# A nanobody against a cobalt ABC transporter substrate-binding protein

## The starting interface

The target is the substrate-binding protein of a cobalt ABC transporter, and the binder is a nanobody of 115 residues. All structures and binding effects here are computed rather than measured, so they may be mistaken.

Target sequence: MKKTLSLAIAALSLTATAQAHQVWIEQPAGKPPVIRFGEFAENLREASPGYLDSFGKMSATLITAKGEAPLTVTKAADGFTLSGKVDKKDGLVAESPMSALRKFKQGGGEALETWFQMSARYVPTTAAAVAPKLVMDIVPTGQAGEFEVVLKGQPLPKAKLVAMVDSGWEQTAYTDAQGKARFVLPWKTQYVLRAMHIDRTPGERPAANGPEHYDAIGYVSTLTFVKPDGVAPLPAAPVRPPNKLPAAAAPAAPAAAAPAAPAAAAPAK

Starting nanobody: QVQLQESGGGLVQAGGSLRLSCAASGSISDDYRMTWYRQAPGKQREWVATMNIVGVIEYASSVEGRFTLSRDNAKNTVYLQMNSLKPEDTAVYYCNLKGLFESYWGQGTQVTVSS

Predicted starting complex, target first:
């Protein structure tokens, strides 16, 4: 009966829209790729002026069978447009530190001054294994519905990995001892997978008023792909308007130097 | 740790009113927003209303004009005044507190509107 199927679908969607912000890459037909900031499952895309203005230098790299090449990144009203000759069969990675430190509570502990590092990957297919590149990366293993989370060149066990679609459906898995998690992905649609990891290694970064201390680095990374088969997806969530900046956060001078990745770069493999 | 406590749910006749509360414990960062969601049995969770960190309020079209958000800054509490209640408003109502990178949920409060 149609009602019984509807109840099963509704139960699978019970955990929709649980996640906070991420960056992700979109590959619109006939247009350049775009990096978005927001909440994919809530159909929320931040804008400039606004929270899209929260990044240091946004870098992007094209990954082809012939090698890697940098892409020009241009900030637009609702994302960062990637320039260059990009084929839908190619991979993309993007990364940027956030400009401001943010107080972040992980569990019941003290709030940490946290420097967030945002990353995104696009793959044209999940049918082949992909070598990691980003400091925190999410890559397909080549096995159906299986992904690996890597941090600083090492598998990251016990990481929360969330698969999302734009209807608000999501599924959570945790990586095993080899950094792998497996999903059942029923929809024929675009997926964004998200992971976050807090590295409690303190440091200093360049800032407008001299070196600035941080307590931790927050990595927030995504993987985007289109699944070419499966069940027709539910309608997208209603478009949410972008958030407005607080009046109390009236513009301070930006940091004199673009924030850089922490000194502990991903180890060579 | 931030904890959320919803209260104020119950049984009410159609056309009646209820006031829901969502109290947050502990310090809230400057870029938090509070959102009410609701979920009826067998349905997807539905966004109801959001108050962002600058106090801008947005409502779902299904409740606009009937529901009103307000905030008591001294108590870190957001209120949802629900007027002209209809049977289709019957659901568990959940409070959500979101920063850019955090998301906290309450356990929910039941609202039942009888015809």
């Amino acid at each position: 009966m149609k009602k019984t199927l509807s109840l099963a679908i509704a139960a699978l969607s019970l955990t929709a829209t649980a996640q906070a912000h991420q960056v992700w890459i979109e590959q619109p037909a006939g247009k350049p790729p775009v990096i978005r900031f927001g909440e994919f499952a809530e159909n929320l895309r931040e804008a400039s002026p606004g929270y899209l203005d929260s990044f240091g230098k946004m870098s992007a790299t094209l990954i082809t069978a012939k090698g890697e090449a940098p892409l020009t990144v241009t900030k637009a009203a609702d994302g960062f447009t990637l320039s260059g000759k990009v084929d839908k069969k190619d991979g993309l990675v993007a990364e940027s530190p956030m400009s401001a430190l943010r107080k972040f509570k992980q569990g019941g502990g003290e709030a940490l001054e946290t420097w967030f590092q945002m990353s995104a990957r696009y793959v044209p297919t999940t049918a082949a294994a992909v070598a990691p590149k980003l400091v925190m990366d999410i890559v397909p293993t080549g096995q159906a519905g299986e992904f690996e989370v890597v941090l600083k060149g090492q598998p990251l066990p016990k990481a929360k990995l969330v698969a999302m679609v734009d209807s608000g459906w999501e599924q959570t898995a945790y990586t095993d001892a080899q950094g792998k998690a497996r999903f059942v992905l029923p929809w024929k649609t675009q997926y964004v997978l998200r992971a976050m990891h807090i590295d409690r290694t303190p440091g200093e970064r360049p800032a407008a008023n001299g070196p600035e201390h941080y307590d931790a680095i927050g990595y927030v990374s995504t993987l985007t792909f289109v699944k070419p088969d499966g069940v027709a997806p539910l309608p997208a969530a209603p478009v949410r308007p972008p958030n407005k900046l607080p009046a109390a956060a009236a513009p301070a001078a930006p940091a004199a130097a673009a924030p850089a990745a922490p000194a502990a770069a991903a180890p060579a493999k | 740790q931030v904890q959320l406590q919803e209260s104020g749910g119950g049984l009410v006749q159609a056309g009646g009113s209820l006031r829901l509360s969502c109290a947050a414990s502990g310090s809230i960062s400057d870029d938090y927003r509070m959102t009410w969601y609701r979920q009826a049995p067998g349905k997807q969770r539905e966004w109801v209303a959001t108050m962002n960190i600058v106090g801008v309020i947005e409502y779902a079209s299904s409740v606009e004009g009937r529901f009103t958000l307000s905030r008591d800054n001294a108590k870190n509490t957001v209120y949802l005044q629900m007027n002209s209640l209809k049977p289709e408003d019957t659901a568990v109502y959940y409070c959500n507190l979101k920063g850019l990178f955090e998301s906290y949920w309450g356990q929910g409060t039941q609202v039942t509107v009888s015809s």

Numbering runs sequentially along each chain and follows no antibody scheme. Substitutions are always in the binder, and each design is compared with the template, the best design up to that point.

The binder's CDR3 lies against a largely hydrophobic surface. Its Leu100 packs against target His21, Phe37, Tyr51 and Arg102, and its Phe101 against target Met98, Arg102, Phe104, Phe116, Met118 and Val220. Nearby, binder Arg33 and Lys98 form salt bridges with target Glu39. CDR2 and framework Trp47 meet a proline-rich stretch of the target running from Arg240 to Pro246.

## CDR2 and the proline-rich stretch

The opening design is Val54→Gly + Glu58→Gln. In the starting complex, Val54 rests on target Pro246 and Glu58 on target Pro241. The result is a far better predicted binder and becomes the template. Gly54 only grazes target Lys244, while Gln58 keeps the Pro241 contact and hydrogen-bonds to the backbone of target Val239. Binder Asn52 and Ile53 gain hydrogen bonds to target Pro242 and Asn243, respectively. An amide can donate to backbone carbonyls as a carboxylate cannot, and glycine may let the loop settle, but this design does not separate the two effects.

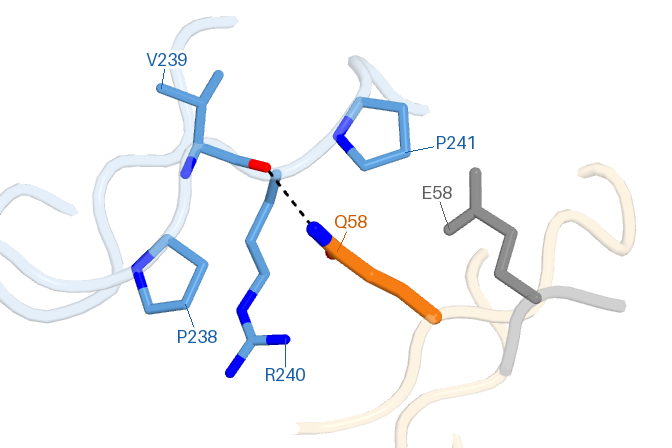
Glu58→Gln beside target Val239, Arg240 and Pro241, with the old side chain gray, the new one orange and target residues blue. Each close-up shows one of several predicted models, with close polar atoms joined by dashes; a bond that most other predictions lack is treated as absent in the text.

## CDR3 and its polar surroundings

Leu100→Tyr + Ser103→Tyr places aromatic rings in CDR3. In the template, Leu100 makes a backbone hydrogen bond with target His21 and packs against His21, Tyr51 and Arg102, while Ser103 just brushes target Ala18. The pair is predicted to impair binding severely. No reliable pose emerges, so there are no new contacts to read. Crowding is plausible, though either tyrosine could be responsible.

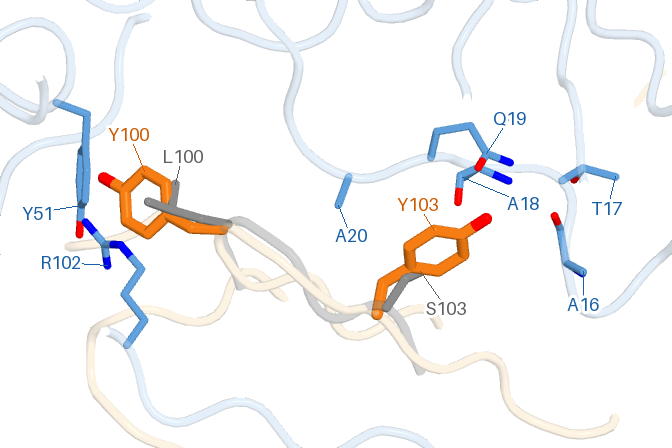
Leu100→Tyr + Ser103→Tyr laid onto the template's pose, with target Ala16 to Ala20, Tyr51 and Arg102.

Gln58→Glu + Lys98→Trp alters both CDR2 and CDR3. Gln58 bonds to the target's Val239 backbone. Lys98 touches target Ala18, bonds to the Gln19 backbone and forms salt bridges with Glu39 and Glu42. This design is far inferior by the score, and its placement on the target is uncertain. A bulky indole may suit that acidic site poorly, but position 58 also loses its donor.

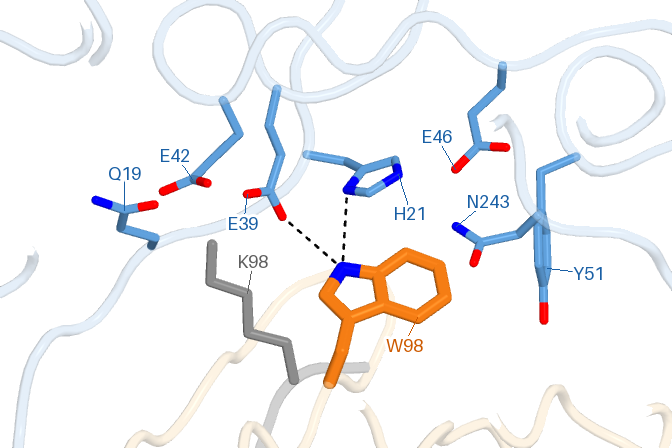
Lys98→Trp among target Gln19, His21, Glu39, Glu42 and Tyr51.

Lys98→Asn, made alone, replaces the same lysine and its links to target Glu39 and Glu42 with a short, neutral amide. It is predicted to improve binding and is carried forward into the template. Asn98 hydrogen-bonds to Glu39, and the pose shifts. Binder Arg33 leaves Glu39 to bond with and pack on target Tyr51, and binder Tyr37 gains a hydrogen bond to target Arg240, although binder Asn52 loses its bond to Pro242. Salt bridges must repay the cost of stripping water from charged groups, so a compact polar partner may be the better bargain here.

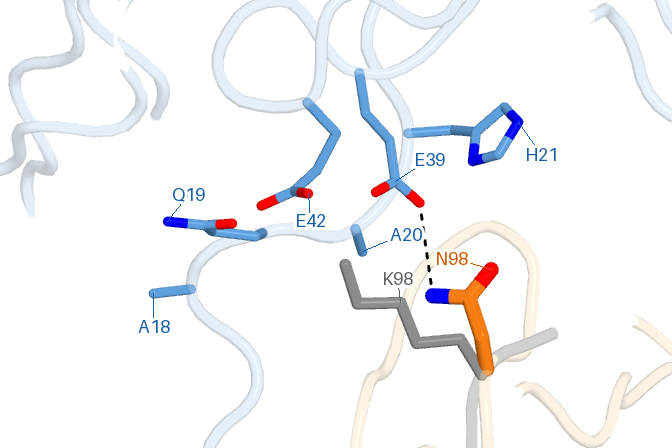
Lys98→Asn with target Ala18 to His21, Glu39 and Glu42.

## CDR1 and the neighboring loops

In Arg33→Met + Gln58→Glu, the outgoing arginine contacts target Tyr51 but also sits near the like charge of target Arg240. Gln58 now bonds to the backbone of target Pro242 and Lys244 and packs on Asn243 and Lys244. The combination is predicted to be tolerated, scoring about the same, and the template stays. Met33 packs on Tyr51 and Asn243. Glu58 gives up the Pro242 bond, keeps a backbone bond to Lys244 and adds a salt bridge to it. Both substitutions could be neutral, or their effects could cancel.

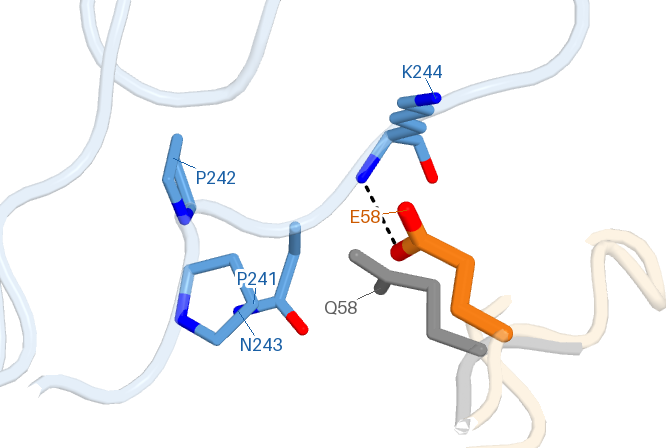
Gln58→Glu beside target Pro241, Pro242, Asn243 and Lys244.

Next is Ser27→Gln + Glu102→Trp, where the serine hydrogen-bonds to target Lys105 and the glutamate lies against target Phe104. This is a poorer predicted binder. Gln27 finds no lasting partner, and Trp102 only grazes target Ala18, with no stacking on Phe104. The pose moves, and binder Arg33 trades target Tyr51 for Glu39. New salt bridges, including one from binder Asp30 to target Arg102, apparently do not cover the losses.

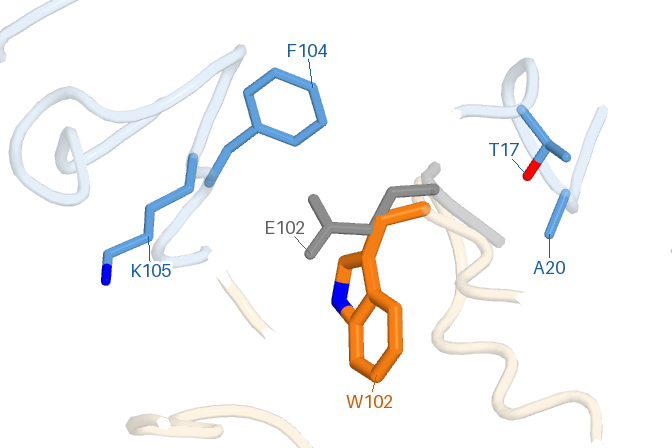
Glu102→Trp near target Thr17, Ala20, Phe104 and Lys105.

## The hydrophobic surface and its rim

Phe101→Leu trims the ring that lies among target Met98, Arg102, Phe104, Phe116, Met118 and Val220. This single substitution is predicted to be highly damaging. Leu101 reaches only Phe104 and Phe116. Being hydrophobic is evidently not enough, and the site probably needs the size and flat face of the ring to bridge its aromatic and methionine side chains.

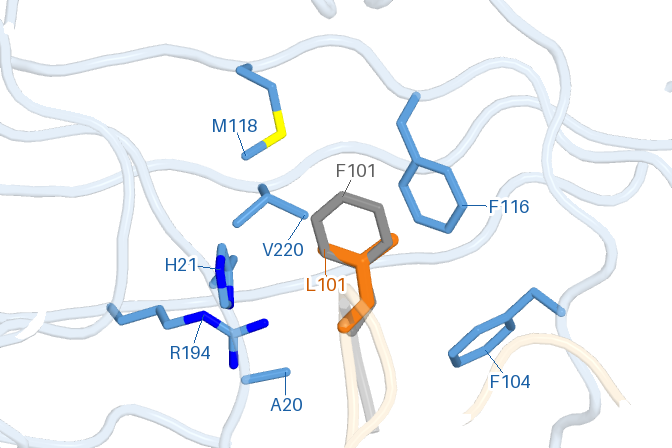
Phe101→Leu with target Phe104, Phe116, Met118 and Val220.

Ser27→Asp + Tyr104→Ile changes the binder's partners for target Lys105 and Thr15, which the serine bonds to and the tyrosine packs against. By the score, the design is much inferior. Neither new residue holds a steady contact, and binder Arg33 loses its hydrogen bond to target Tyr51. An aspartate might be expected to pair with Lys105, but no such bridge appears. How the loss divides between the substitutions is unknown.

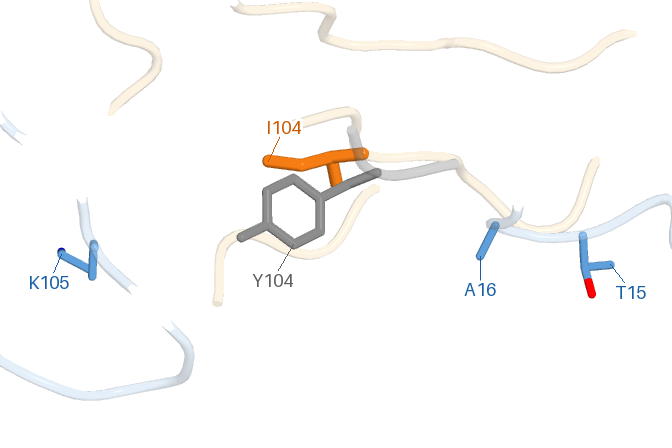
Tyr104→Ile near target Thr15, Ala16 and Lys105.

Arg33→His + Leu100→Ser shortens two residues that meet target Tyr51, the leucine also touching target His21, Phe37 and Arg102. Predicted binding falls sharply. His33 makes only glancing contact with target His21 and Asn243. Ser100 hydrogen-bonds to Arg102 but lacks the leucine's packing and its backbone bond to His21. In the shifted pose, binder Phe101 gains target Met196 but slips off Met98 and Met118. Smaller polar residues seem to leave this surface underfilled.

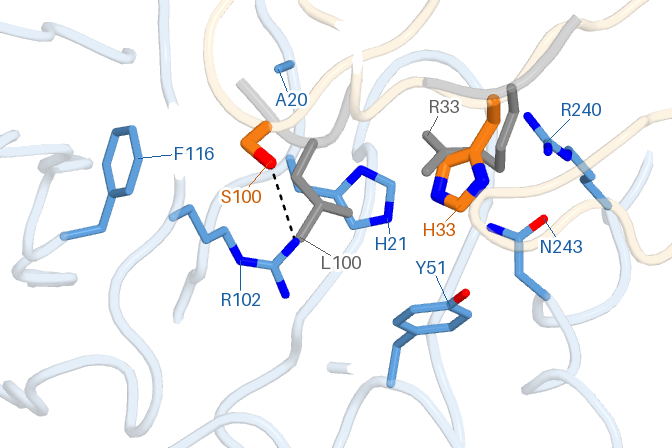
Leu100→Ser + Arg33→His with target His21, Tyr51, Arg102, Arg240 and Asn243.

## The backbone around target Lys244

Gln58→Glu now appears alone, exchanging the amide that bonds to the target's Pro242 and Lys244 backbone for a carboxylate. It is a far poorer predicted binder. Glu58 forms a salt bridge with Lys244, but the backbone bonds are gone. Binder Arg33 also leaves target Tyr51, and binder Thr50 loses target Arg240. The amide's backbone bonds appear to be worth more than the charge pair. Since Glu58 was tolerated alongside Met33, the methionine may have offset this cost, though it is untested alone.

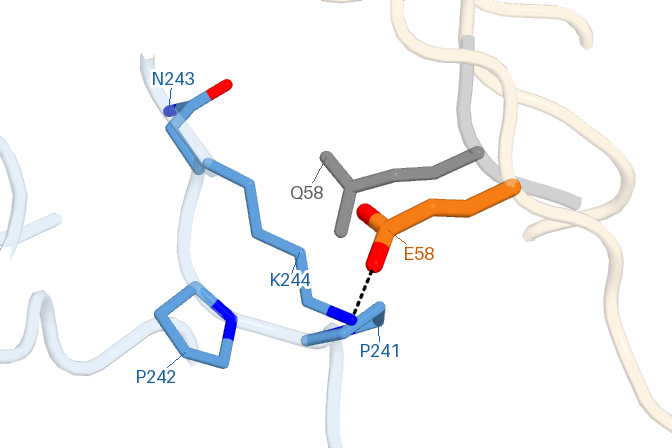
Gln58→Glu alongside the target segment from Pro241 to Lys244.

## CDR3 and the target's N-terminal segment

Leu100→Lys puts a charge where the leucine packs against target His21, Phe37, Tyr51 and Arg102. It is predicted to impair binding greatly, and the complex has no dependable pose. Burying a positive group among aromatic rings and beside an arginine is likely to be costly. Together with the tyrosine and serine designs, this suggests a preference for a medium-sized nonpolar side chain.

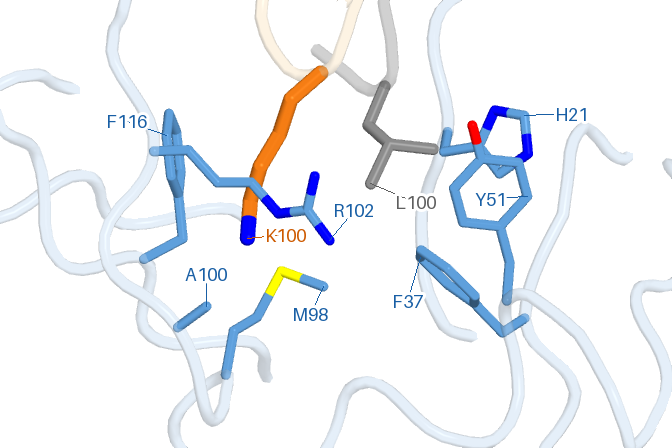
Leu100→Lys laid onto the template's pose, with target His21, Phe37, Tyr51 and Arg102.

With Asp30→Tyr + Ser103→Trp, the aspartate has no regular target contact in the template, while the serine makes a backbone-to-backbone hydrogen bond with target Thr17. The design scores as markedly inferior. Tyr30 also finds no partner. Trp103 packs on target Ala20, Glu39 and Glu42, but the Thr17 bond disappears and the pose shifts. The large ring may be a poor neighbor for those carboxylates, though Tyr30 cannot be cleared.

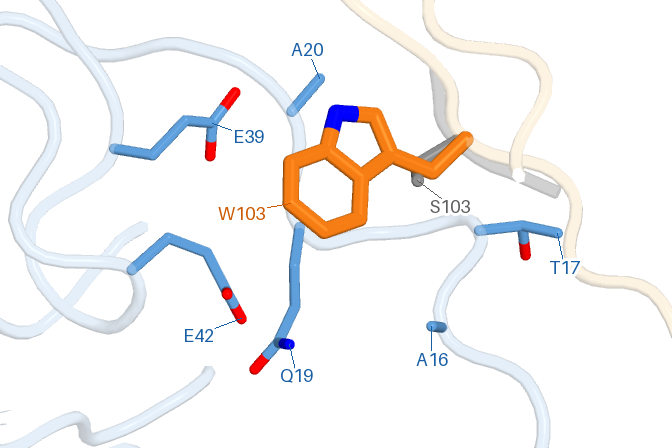
Ser103→Trp with target Thr17, Ala20, Glu39 and Glu42.

Asn98→Ile + Ser103→Asp replaces the residues that hydrogen-bond to target Glu39 and Thr17. Together they are predicted to be very damaging, and no convincing pose is found. Isoleucine's side chain cannot donate to Glu39, and aspartate brings negative charge toward an acidic region. Either could explain the result.

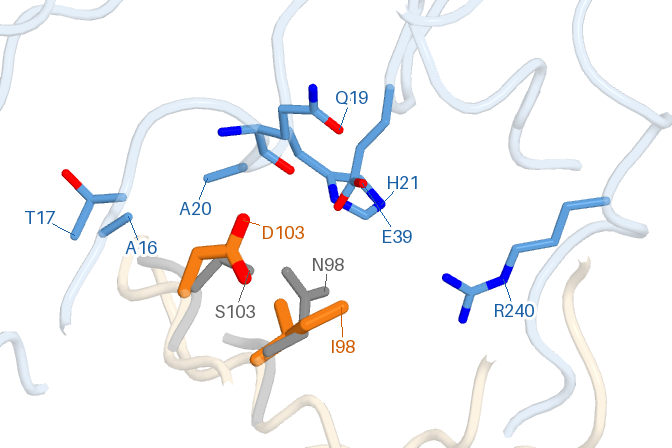
Ser103→Asp + Asn98→Ile laid onto the template's pose, with target Thr17, Gln19, His21 and Glu39.

## The edges at target Tyr51 and Phe104

Ile53→Trp + Glu102→Met changes an isoleucine that lightly touches target Tyr51 and Pro246 and a glutamate that rests on target Phe104. The outcome is a much poorer predicted binder. Trp53 packs on Tyr51 and Met102 keeps the Phe104 contact, but binder Arg33 moves from Tyr51 to target Glu39, and binder Gln58 loses its packing on target Asn243. The tryptophan may displace the arginine, although the contacts do not fully explain so large a drop.

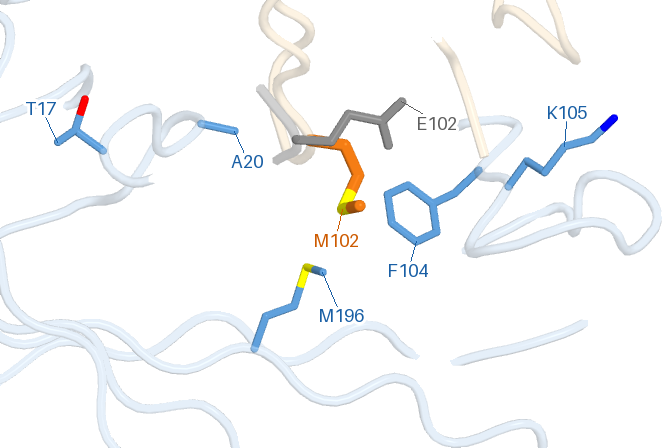
Glu102→Met near target Phe104, Lys105 and Met196.

## What the target asks of a binder

The best design carries Val54→Gly + Glu58→Gln + Lys98→Asn. It is a far better predicted binder than the start, and its interface is modelled with confidence.

Final nanobody: QVQLQESGGGLVQAGGSLRLSCAASGSISDDYRMTWYRQAPGKQREWVATMNIGGVIQYASSVEGRFTLSRDNAKNTVYLQMNSLKPEDTAVYYCNLNGLFESYWGQGTQVTVSS

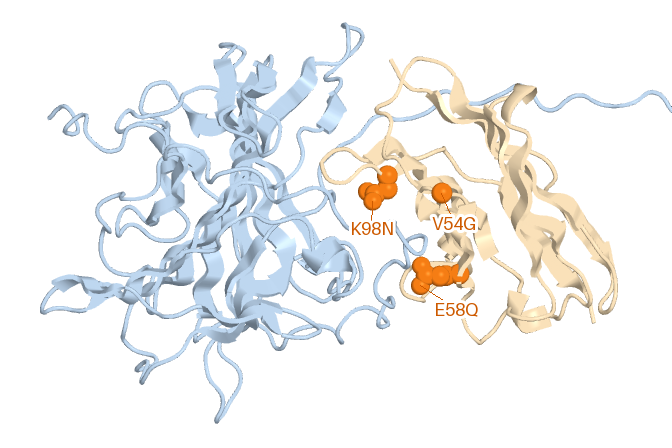
The final complex, with the target pale blue, the binder pale orange and the side chains that differ from the start as orange spheres.

The predictions favor a closely fitted hydrophobic center. Binder position 101 prefers phenylalanine to leucine against target Phe104, Phe116 and Met118, and position 100 favors leucine beside target His21, Phe37 and Tyr51. Around this center they favor neutral amides: Gln58 for the target backbone at Pro242 and Lys244, and Asn98 for target Glu39. Gly54 accompanies the gain without being isolated.

On weaker evidence from paired substitutions, they favor keeping serine at binder positions 27 and 103, along with Glu102 and Tyr104, and a long side chain at 33 that reaches target Tyr51. They disfavor shrinking Phe101, putting charge at 100, adding bulky aromatics around the rim, and trading the backbone hydrogen bonds of Gln58 for a salt bridge while Arg33 remains.